# Side chains at the strand edge and proline-rich loop of SecB

An isoleucine leading into a proline-rich loop marks this site on the preprotein translocase subunit SecB from Euryarchaeota. An exposed strand edge and a helix lie alongside it.

Target sequence: MIKNFDIKSVEARKFVNEYSLPNMRISNKSMITNITKSNEDIKVEFVFTVEYNPNLANIKIEGSLIYSGEDSDIILESWKEKKNEKRMQKIQMPIVQKCLIESVILAKEINIIPPVPLPTMQEKKKDYGAMFG

Starting minibinder, 78 residues: NASAGPGQLEFTEDFNEALEDDVFDEKIVRRYMAGFLELMEDPEEAERFLERLLRVLRDVGRHFRRLRRRKRRRRRLQ

Predicted starting complex, target first:
Amino acid sequence: MIKNFDIKSVEARKFVNEYSLPNMRISNKSMITNITKSNEDIKVEFVFTVEYNPNLANIKIEGSLIYSGEDSDIILESWKEKKNEKRMQKIQMPIVQKCLIESVILAKEINIIPPVPLPTMQEKKKDYGAMFG
Amino acid sequence: NASAGPGQLEFTEDFNEALEDDVFDEKIVRRYMAGFLELMEDPEEAERFLERLLRVLRDVGRHFRRLRRRKRRRRRLQ
């Protein structure tokens, strides 16, 4: 169970006046930076970043959450030992869900495209009028 | 602590073309997010997340369309 999801800082920076070029590459990354014991629960600190390559813009969200579950100690021990732990996905999924939505909002604020990669479809460019006709 | 290991999740995509408003329809977003949605073990939670994401994307798309129309009008007047 995720409790106390707390965004501590957001940064959104645009380095160029445009936007939506061909050859743009968007990378989304969720990184857990620390896990500590909090009573019977664990406190998880994280950084979520979106990079618009090449050097077009970036978004950075830092925060923390409390995870409460019977597997909290297993997750904490795996973190200390730097092991792959499938149970970590229970923490990563909420981080990505919330931060991706926030990143879409932040992208709007600085007039860059949303950080949801979309399939390239040459037919969409050719068929735009037909789709609305 | 450097972090090529546990506690990281990364996904990267290339964009080959400028976005249009209709590229944020449900079928396209669902196909892009399919791998992430499958990691969400609860199908009802996955659908709620997708619905929220689609709502935000549609709002953002309308915003960019309005800005592009204003810029085109201003350039024609020059």
């Amino acid at each position: 169970m995720i409790k106390n999801f707390d965004i501590k800082s957001v940064e959104a920076r645009k380095f160029v006046n445009e936007y939506s070029l061909p050859n743009m590459r968007i990378s989304n990354k969720s990184m857990i930076t620390n896990i500590t014991k909090s009573n019977e629960d664990i406190k998880v600190e994280f950084v979520f970043t979106v990079e618009y390559n090449p050097n077009l813009a970036n978004i950075k969200i830092e925060g923390s959450l409390i995870y409460s579950g019977e597997d909290s100690d297993i997750i904490l021990e795996s973190w200390k030992e730097k092991k792959n732990e499938k149970r970590m996905q229970k923490i990563q999924m909420p981080i990505v869900q919330k931060c991706l939505i926030e990143s879409v909002i932040l992208a709007k604020e600085i007039n860059i495209i949303p950080p949801v990669p979309l399939p390239t479809m040459q037919e969409k460019k050719k068929d735009y009028g037909a789709m609305f006709g | 602590n450097a972090s090529a290991g546990p506690g990281q999740l990364e996904f990267t995509e290339d964009f080959n073309e400028a976005l249009e408003d209709d590229v944020f329809d449900e079928k396209i977003v669902r196909r892009y997010m399919a791998g992430f949605l499958e990691l969400m073990e609860d199908p009802e939670e996955a659908e709620r997340f997708l619905e929220r994401l689609l709502r935000v994307l549609r709002d953002v798309g309308r915003h960019f369309r309005r800005l592009r129309r204003r810029k085109r009008r201003r350039r024609r007047l020059q």

Every structure and effect reported here comes from computation, not measurement.

The binder pairs a strand with target residues 24 to 32 and lays two helices against the neighbouring surface. Each variant is built on the current lead, the best design so far, and compared with it. Substitutions are always in the binder, and target residues are labelled as such.

## The second helix and the paired strand

The model indicates that isoleucine in place of Arg52, glutamate in place of Asp59 and glutamate in place of His63 together weaken the interface. All lie in the second helix. Ile52 still meets target Ile101, but Glu59 has no stable partner. Glu63 stays against target Lys108 while losing histidine's hydrogen bond to target Asn111, so an opposite charge near the lysine is apparently not enough.

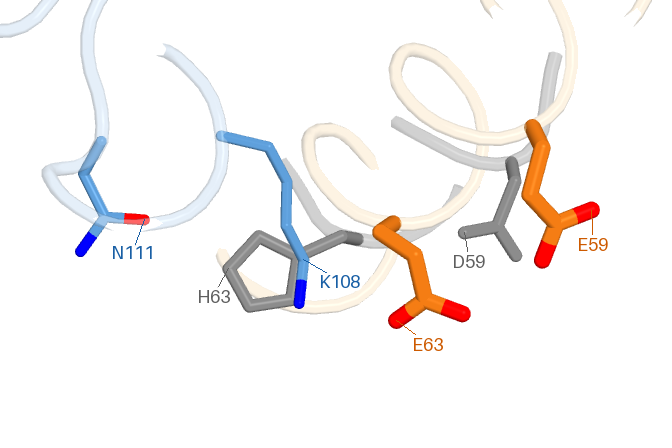
Glutamate in place of His63 and Asp59 near target Lys108 and Asn111, with old side chains gray, new ones orange and target residues blue. These views use one predicted model apiece and draw its polar contacts as dashes; the discussion ignores those that don't recur across predictions.

With methionine in place of Leu9, asparagine in place of Ala18 and tyrosine in place of His63, the variant is predicted to bind worse. Met9 adds contact from the strand to target Gln92 and Met93, loop residue Asn18 grazes target Thr120, and Tyr63 keeps the bond to target Asn111. However, the binder shifts and Phe15 leaves target Val116 and Pro117, which may outweigh the additions.

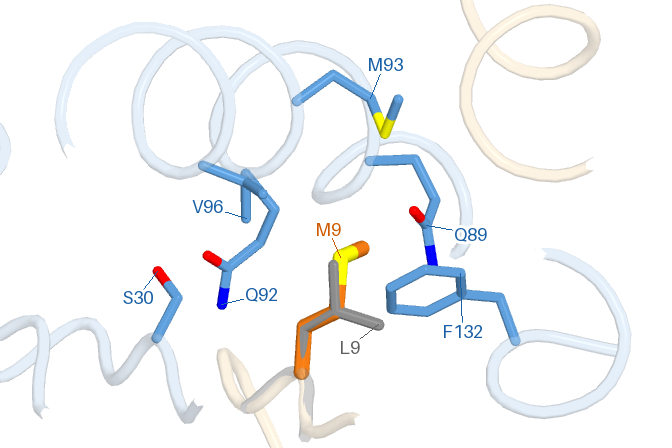
Methionine in place of Leu9 near target Ser30, Gln92 and Met93.

For the binder carrying isoleucine in place of Glu13, tryptophan in place of Phe15 and serine in place of Ala18, computed association is on par with the current lead. The binder shifts, and Ile13 adds nonpolar contact with target Ile26 and Val116. Trp15 keeps target Met24 and Ile113 but gives up its other packing, so the strand changes may cancel. Ser18 has no steady contact.

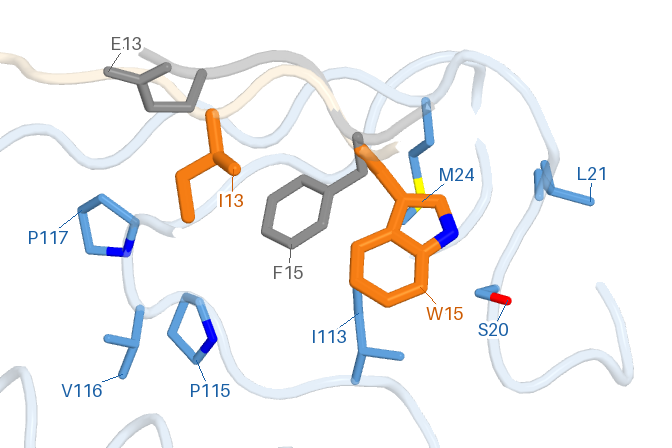
Tryptophan in place of Phe15 and isoleucine in place of Glu13, with target Met24, Ile113 and Val116.

Alanine in place of Gly7, glutamine in place of Glu10 and tryptophan in place of Phe24 give predicted parity with the current lead. Ala7, just before the strand, preserves backbone bonds to target Ile32 and Gln92. Gln10 still bonds to target Ser27, suggesting that the charge is dispensable. Loop residue Trp24 covers target Pro114 and Leu118 as phenylalanine does.

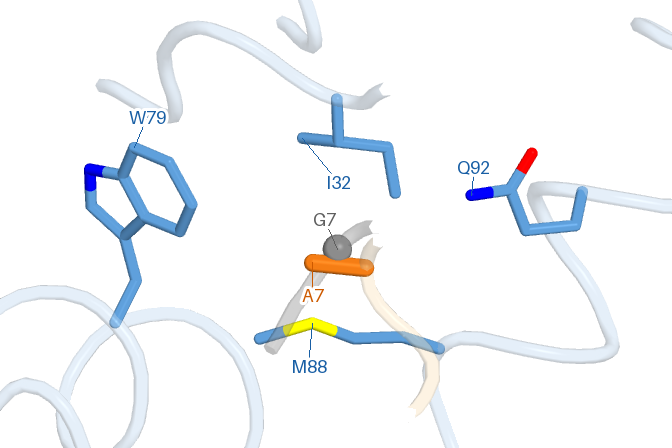
Alanine in place of Gly7 near target Ile32 and Gln92.

## The target's two loops and the strand edge

In the model, histidine in place of Glu13, aspartate in place of Glu17 and asparagine in place of Ala18 strengthen the interface. His13 keeps its backbone pairing and, as the binder shifts, trades target Pro117 for Ile26, Pro115 and Val116. A ring plausibly suits this nonpolar patch better than a carboxylate. Neither loop substitution makes steady contact, though their effects are not separated. All three are carried forward.

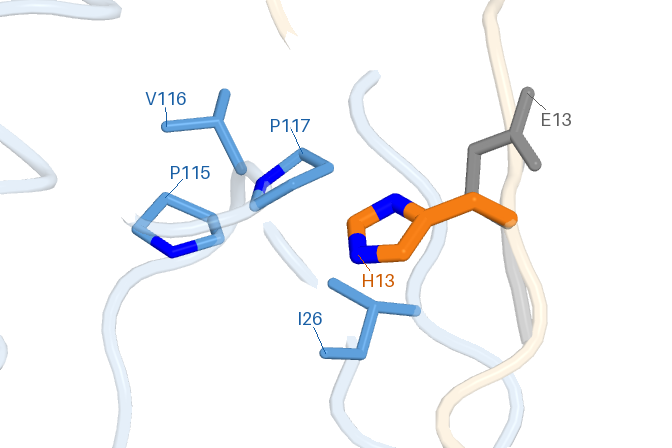
Histidine in place of Glu13 beside target Ile26, Pro115, Val116 and Pro117.

The variant with leucine in place of Arg68, tryptophan in place of Lys71 and alanine in place of Arg74 is expected to bind better. Late in the second helix, Lys71 only brushes the target, whereas Trp71 rests against target Tyr19 and Leu21 in a shifted pose. Leu68 lightly touches target Ile113 and Leu118, and Ala74 remains free. Replacing positive charges with hydrophobic surface probably suits these loops. This variant becomes the current lead.

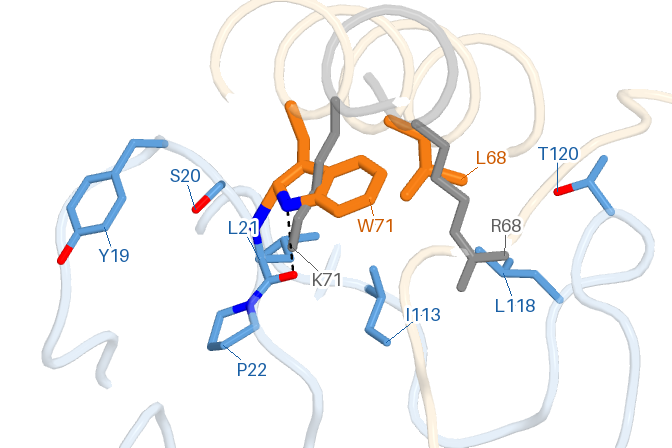
Tryptophan in place of Lys71 and leucine in place of Arg68, with target Tyr19, Leu21, Ile113 and Leu118.

With aspartate in place of Glu10, leucine in place of Phe11 and alanine in place of Leu53, predicted association is strongly disfavored. Phe11 reaches from the strand to target Asn28, Val96, Leu100 and Phe132, while leucine packs only against the valine. Ala53 thins the second helix's already light contact, and Asp10 stays beside target Lys29. The smaller side chains may leave the interface underfilled, and the binder shifts.

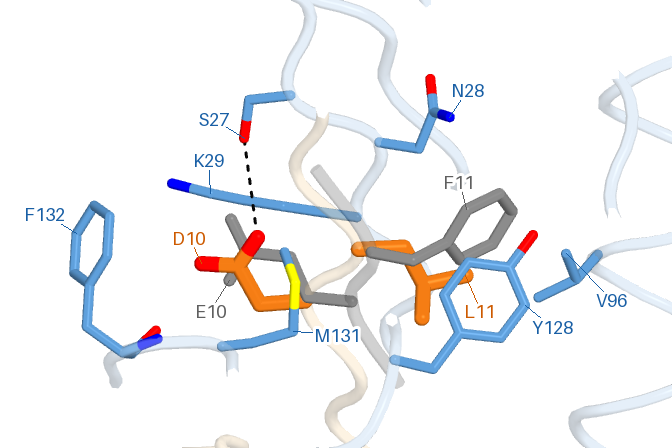
Leucine in place of Phe11 and aspartate in place of Glu10 near target Asn28, Lys29, Val96 and Phe132.

Isoleucine in place of His13, serine in place of Asp25 and lysine in place of Trp71 bring a large computed loss in binding. Ile13 retains packing only with target Val116, and loop residue Ser25 loses a faint touch on target Pro119. Lys71 bonds to the backbone of target Tyr19 but lacks tryptophan's packing. The pose moves, and since both rings go together, neither alone can be blamed.

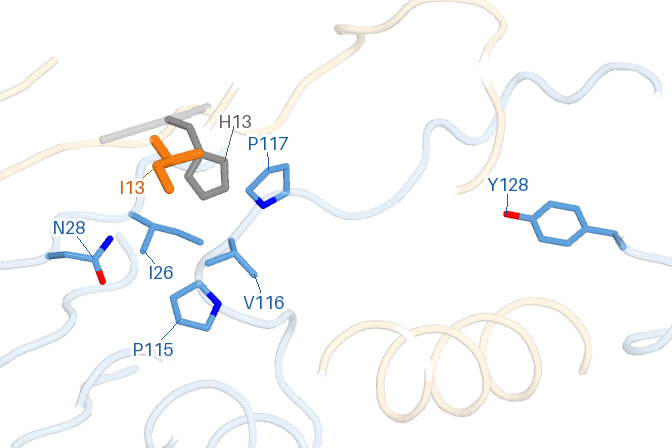
Isoleucine in place of His13 near target Ile26, Pro115, Val116 and Pro117.

The model shows a much weaker interface with asparagine in place of Leu9, aspartate in place of Glu10 and phenylalanine in place of Leu67. Polar Asn9 keeps its strand pairing but loses target Phe132, and the shorter Asp10 scarcely reaches target Lys29. In the second helix, Phe67 exchanges target Asn111 and Ile112 for Ile113. Aspartate and asparagine both favor strands poorly, which may contribute.

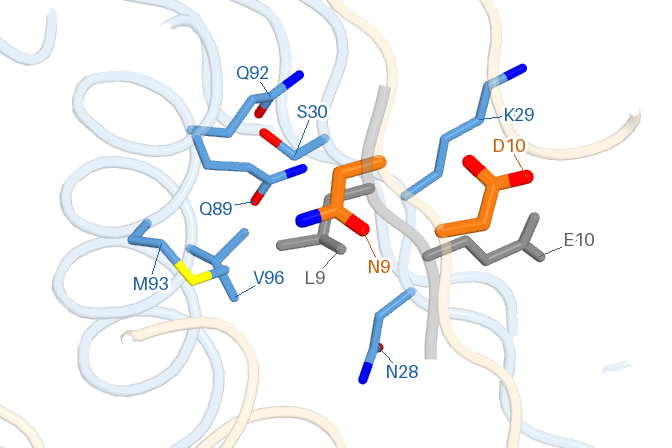
Asparagine in place of Leu9 and aspartate in place of Glu10 near target Lys29, Ser30 and Gln92.

## The target's helix and proline-rich loop

For the variant with valine in place of Ile28, asparagine in place of His63 and histidine in place of Phe64, modelled binding is worse. Val28, in the first helix, preserves contact with target Pro119. Asn63 loses hydrogen bonds to target Asn111 and the Lys108 backbone. His64 keeps target Ile113 and Pro114 but releases Ala107, Lys108 and Ile112, suggesting that a smaller, polar ring fills this corner poorly.

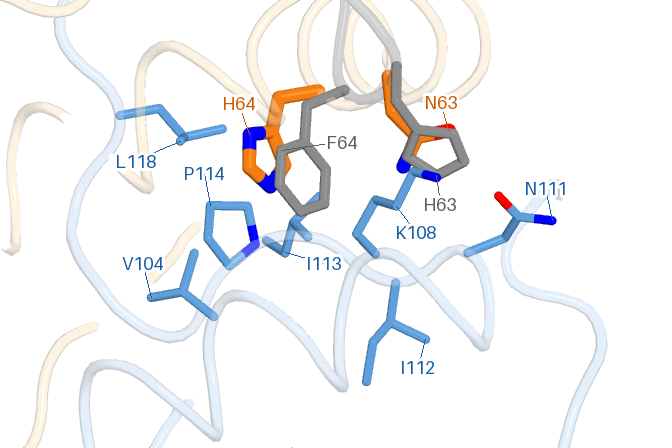
Histidine in place of Phe64 and asparagine in place of His63, with target Lys108, Asn111, Ile112 and Pro114.

Isoleucine in place of Leu9, phenylalanine in place of His13 and tryptophan in place of Phe15 leave predicted association level with the current lead. The binder shifts, but all three keep their backbone pairing. Ile9 stays against target Gln92, Phe13 covers target Ile26, Pro115 and Val116, and Trp15 holds target Met24 and Ile113. Ring shape may therefore matter more at position 13 than histidine's polarity.

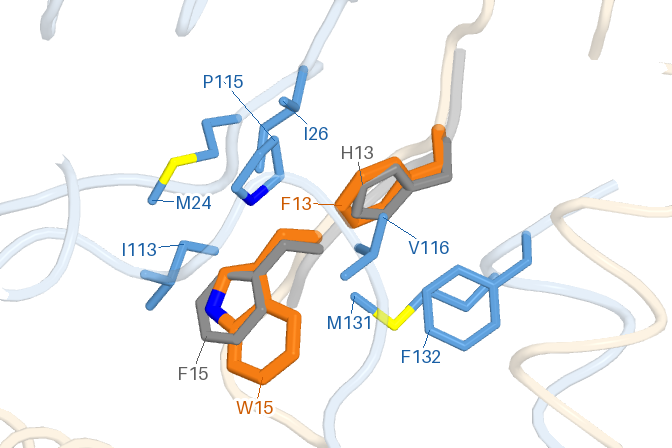
Phenylalanine in place of His13 and tryptophan in place of Phe15 near target Met24, Ile26, Ile113 and Val116.

With leucine in place of Ala2, tyrosine in place of Gly35 and histidine in place of Val60, the result is a predicted gain in binding. Neither Leu2, near the N terminus, nor Tyr35, in the first helix, contacts the target steadily. His60 meets target Lys108 just as valine does. Nearby, Val56 gains target Ile105 and Phe64 gains target Val104, but other contacts are lost and the cause remains unclear. All three substitutions are retained.

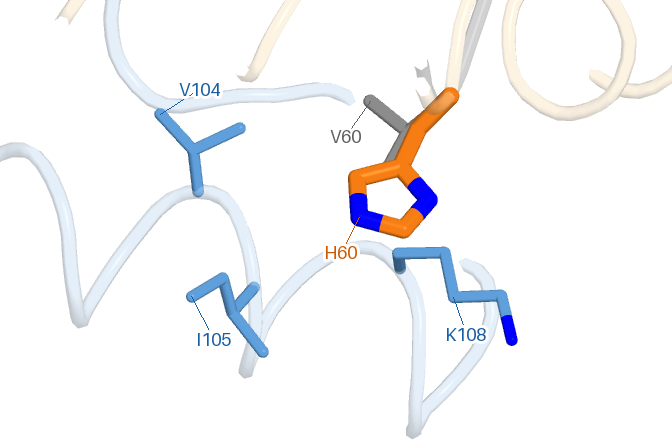
Histidine in place of Val60 near target Val104, Ile105 and Lys108.

## The binder's helices and their margins

According to the model, asparagine in place of Gln8, asparagine in place of Leu19 and arginine in place of Leu67 weaken the interface. Asn8 in the strand and Asn19 in the loop only graze their predecessors' partners, target Met31 and Thr120. Arg67 forms a salt bridge with target Glu18 but abandons target Ile112 and Ile113. The charge pair apparently fails to repay the lost packing.

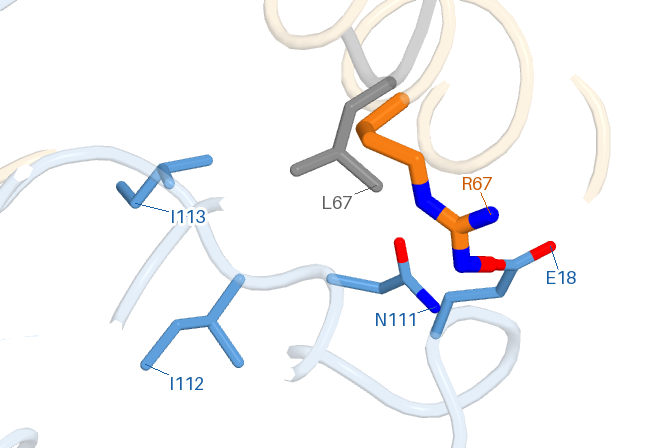
Arginine in place of Leu67, with target Glu18, Asn111, Ile112 and Ile113.

The variant with isoleucine in place of Leu9, glutamate in place of Arg31 and tryptophan in place of Phe64 is predicted to bind about equally well. Ile9 reproduces leucine's contacts, and position 31 in the first helix has no steady partner with either charge. Trp64 keeps target Val104, Lys108 and Pro114, so a larger aromatic seems acceptable. His63 loses its bond to target Asn111 without evident net cost.

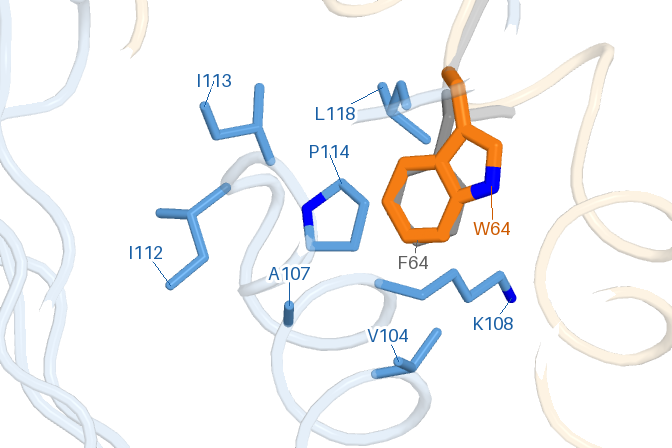
Tryptophan in place of Phe64 near target Val104, Lys108 and Pro114.

For the binder carrying tryptophan in place of Val23, tyrosine in place of Phe36 and isoleucine in place of Phe64, computed association is disfavored. Loop residue Trp23 gains packing with target Leu118 and Pro119. In the first helix, Tyr36 bonds to target Asn28 and reaches Leu100 but leaves target Met93 and Gln97. Ile64 retains only target Pro114. Reduced coverage of the target helix is a plausible cause.

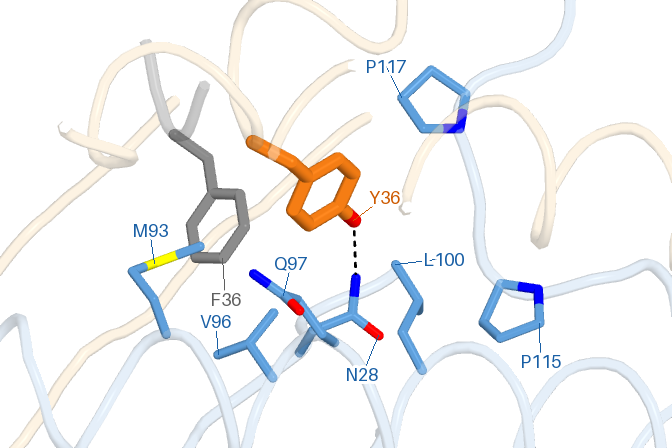
Tyrosine in place of Phe36 near target Asn28, Met93, Val96, Gln97 and Leu100.

Serine in place of Asn1, serine in place of Met40 and isoleucine in place of Leu68 yield parity in predicted binding. Position 1 stays clear of the target. Ser40, just past the first helix, surrenders most of methionine's contact with target Met93 and Gln97. Ile68 adds target Ile113 to Leu118, perhaps compensating.

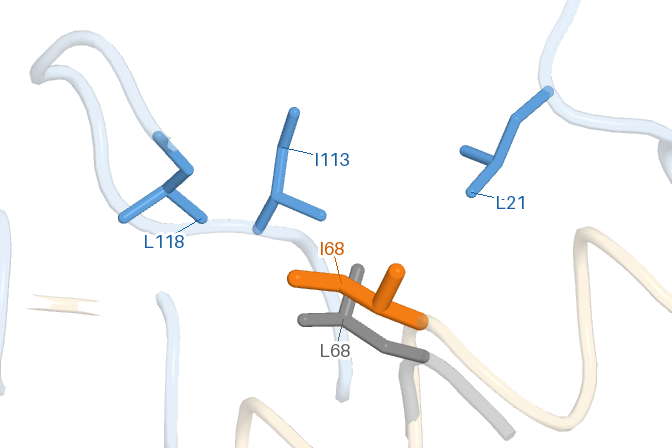
Isoleucine in place of Leu68 near target Leu21, Ile113 and Leu118.

## The whole interface

The best design carries Leu2, His13, Asp17, Asn18, Tyr35, His60, Leu68, Trp71 and Ala74. Its interface is confidently modelled, and it is predicted to bind far better than the starting design.

Final sequence: NLSAGPGQLEFTHDFNDNLEDDVFDEKIVRRYMAYFLELMEDPEEAERFLERLLRVLRDHGRHFRRLLRRWRRARRLQ

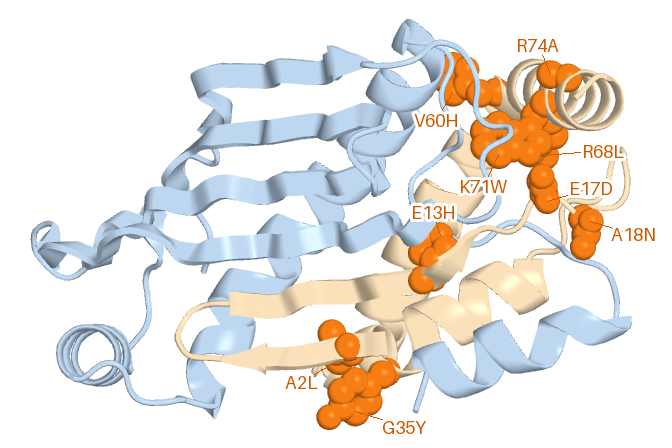
The final complex, with the target pale blue, the binder pale orange and side chains that differ from the start as orange spheres.

Because substitutions come in groups, preferences at single positions are inferences. The predictions favor a binder strand paired with target residues 24 to 32, carrying leucine or isoleucine at 9, glutamate or glutamine at 10, phenylalanine at 11 and rings at 13 and 15. These rings cover target Met24, Ile26 and the proline-rich loop.

On the helices, they favor Phe36 against target Met93 and Val96, His63 beside target Lys108 and Asn111, and phenylalanine or tryptophan at 64 against target Val104 and Pro114. Aliphatic side chains at 67 and 68 suit target Ile112, Ile113 and Leu118, and Trp71 suits target Tyr19. The predictions argue against short polar residues at 9 and 10, smaller side chains at 11 and 64, and giving up nonpolar packing for an isolated hydrogen bond or salt bridge.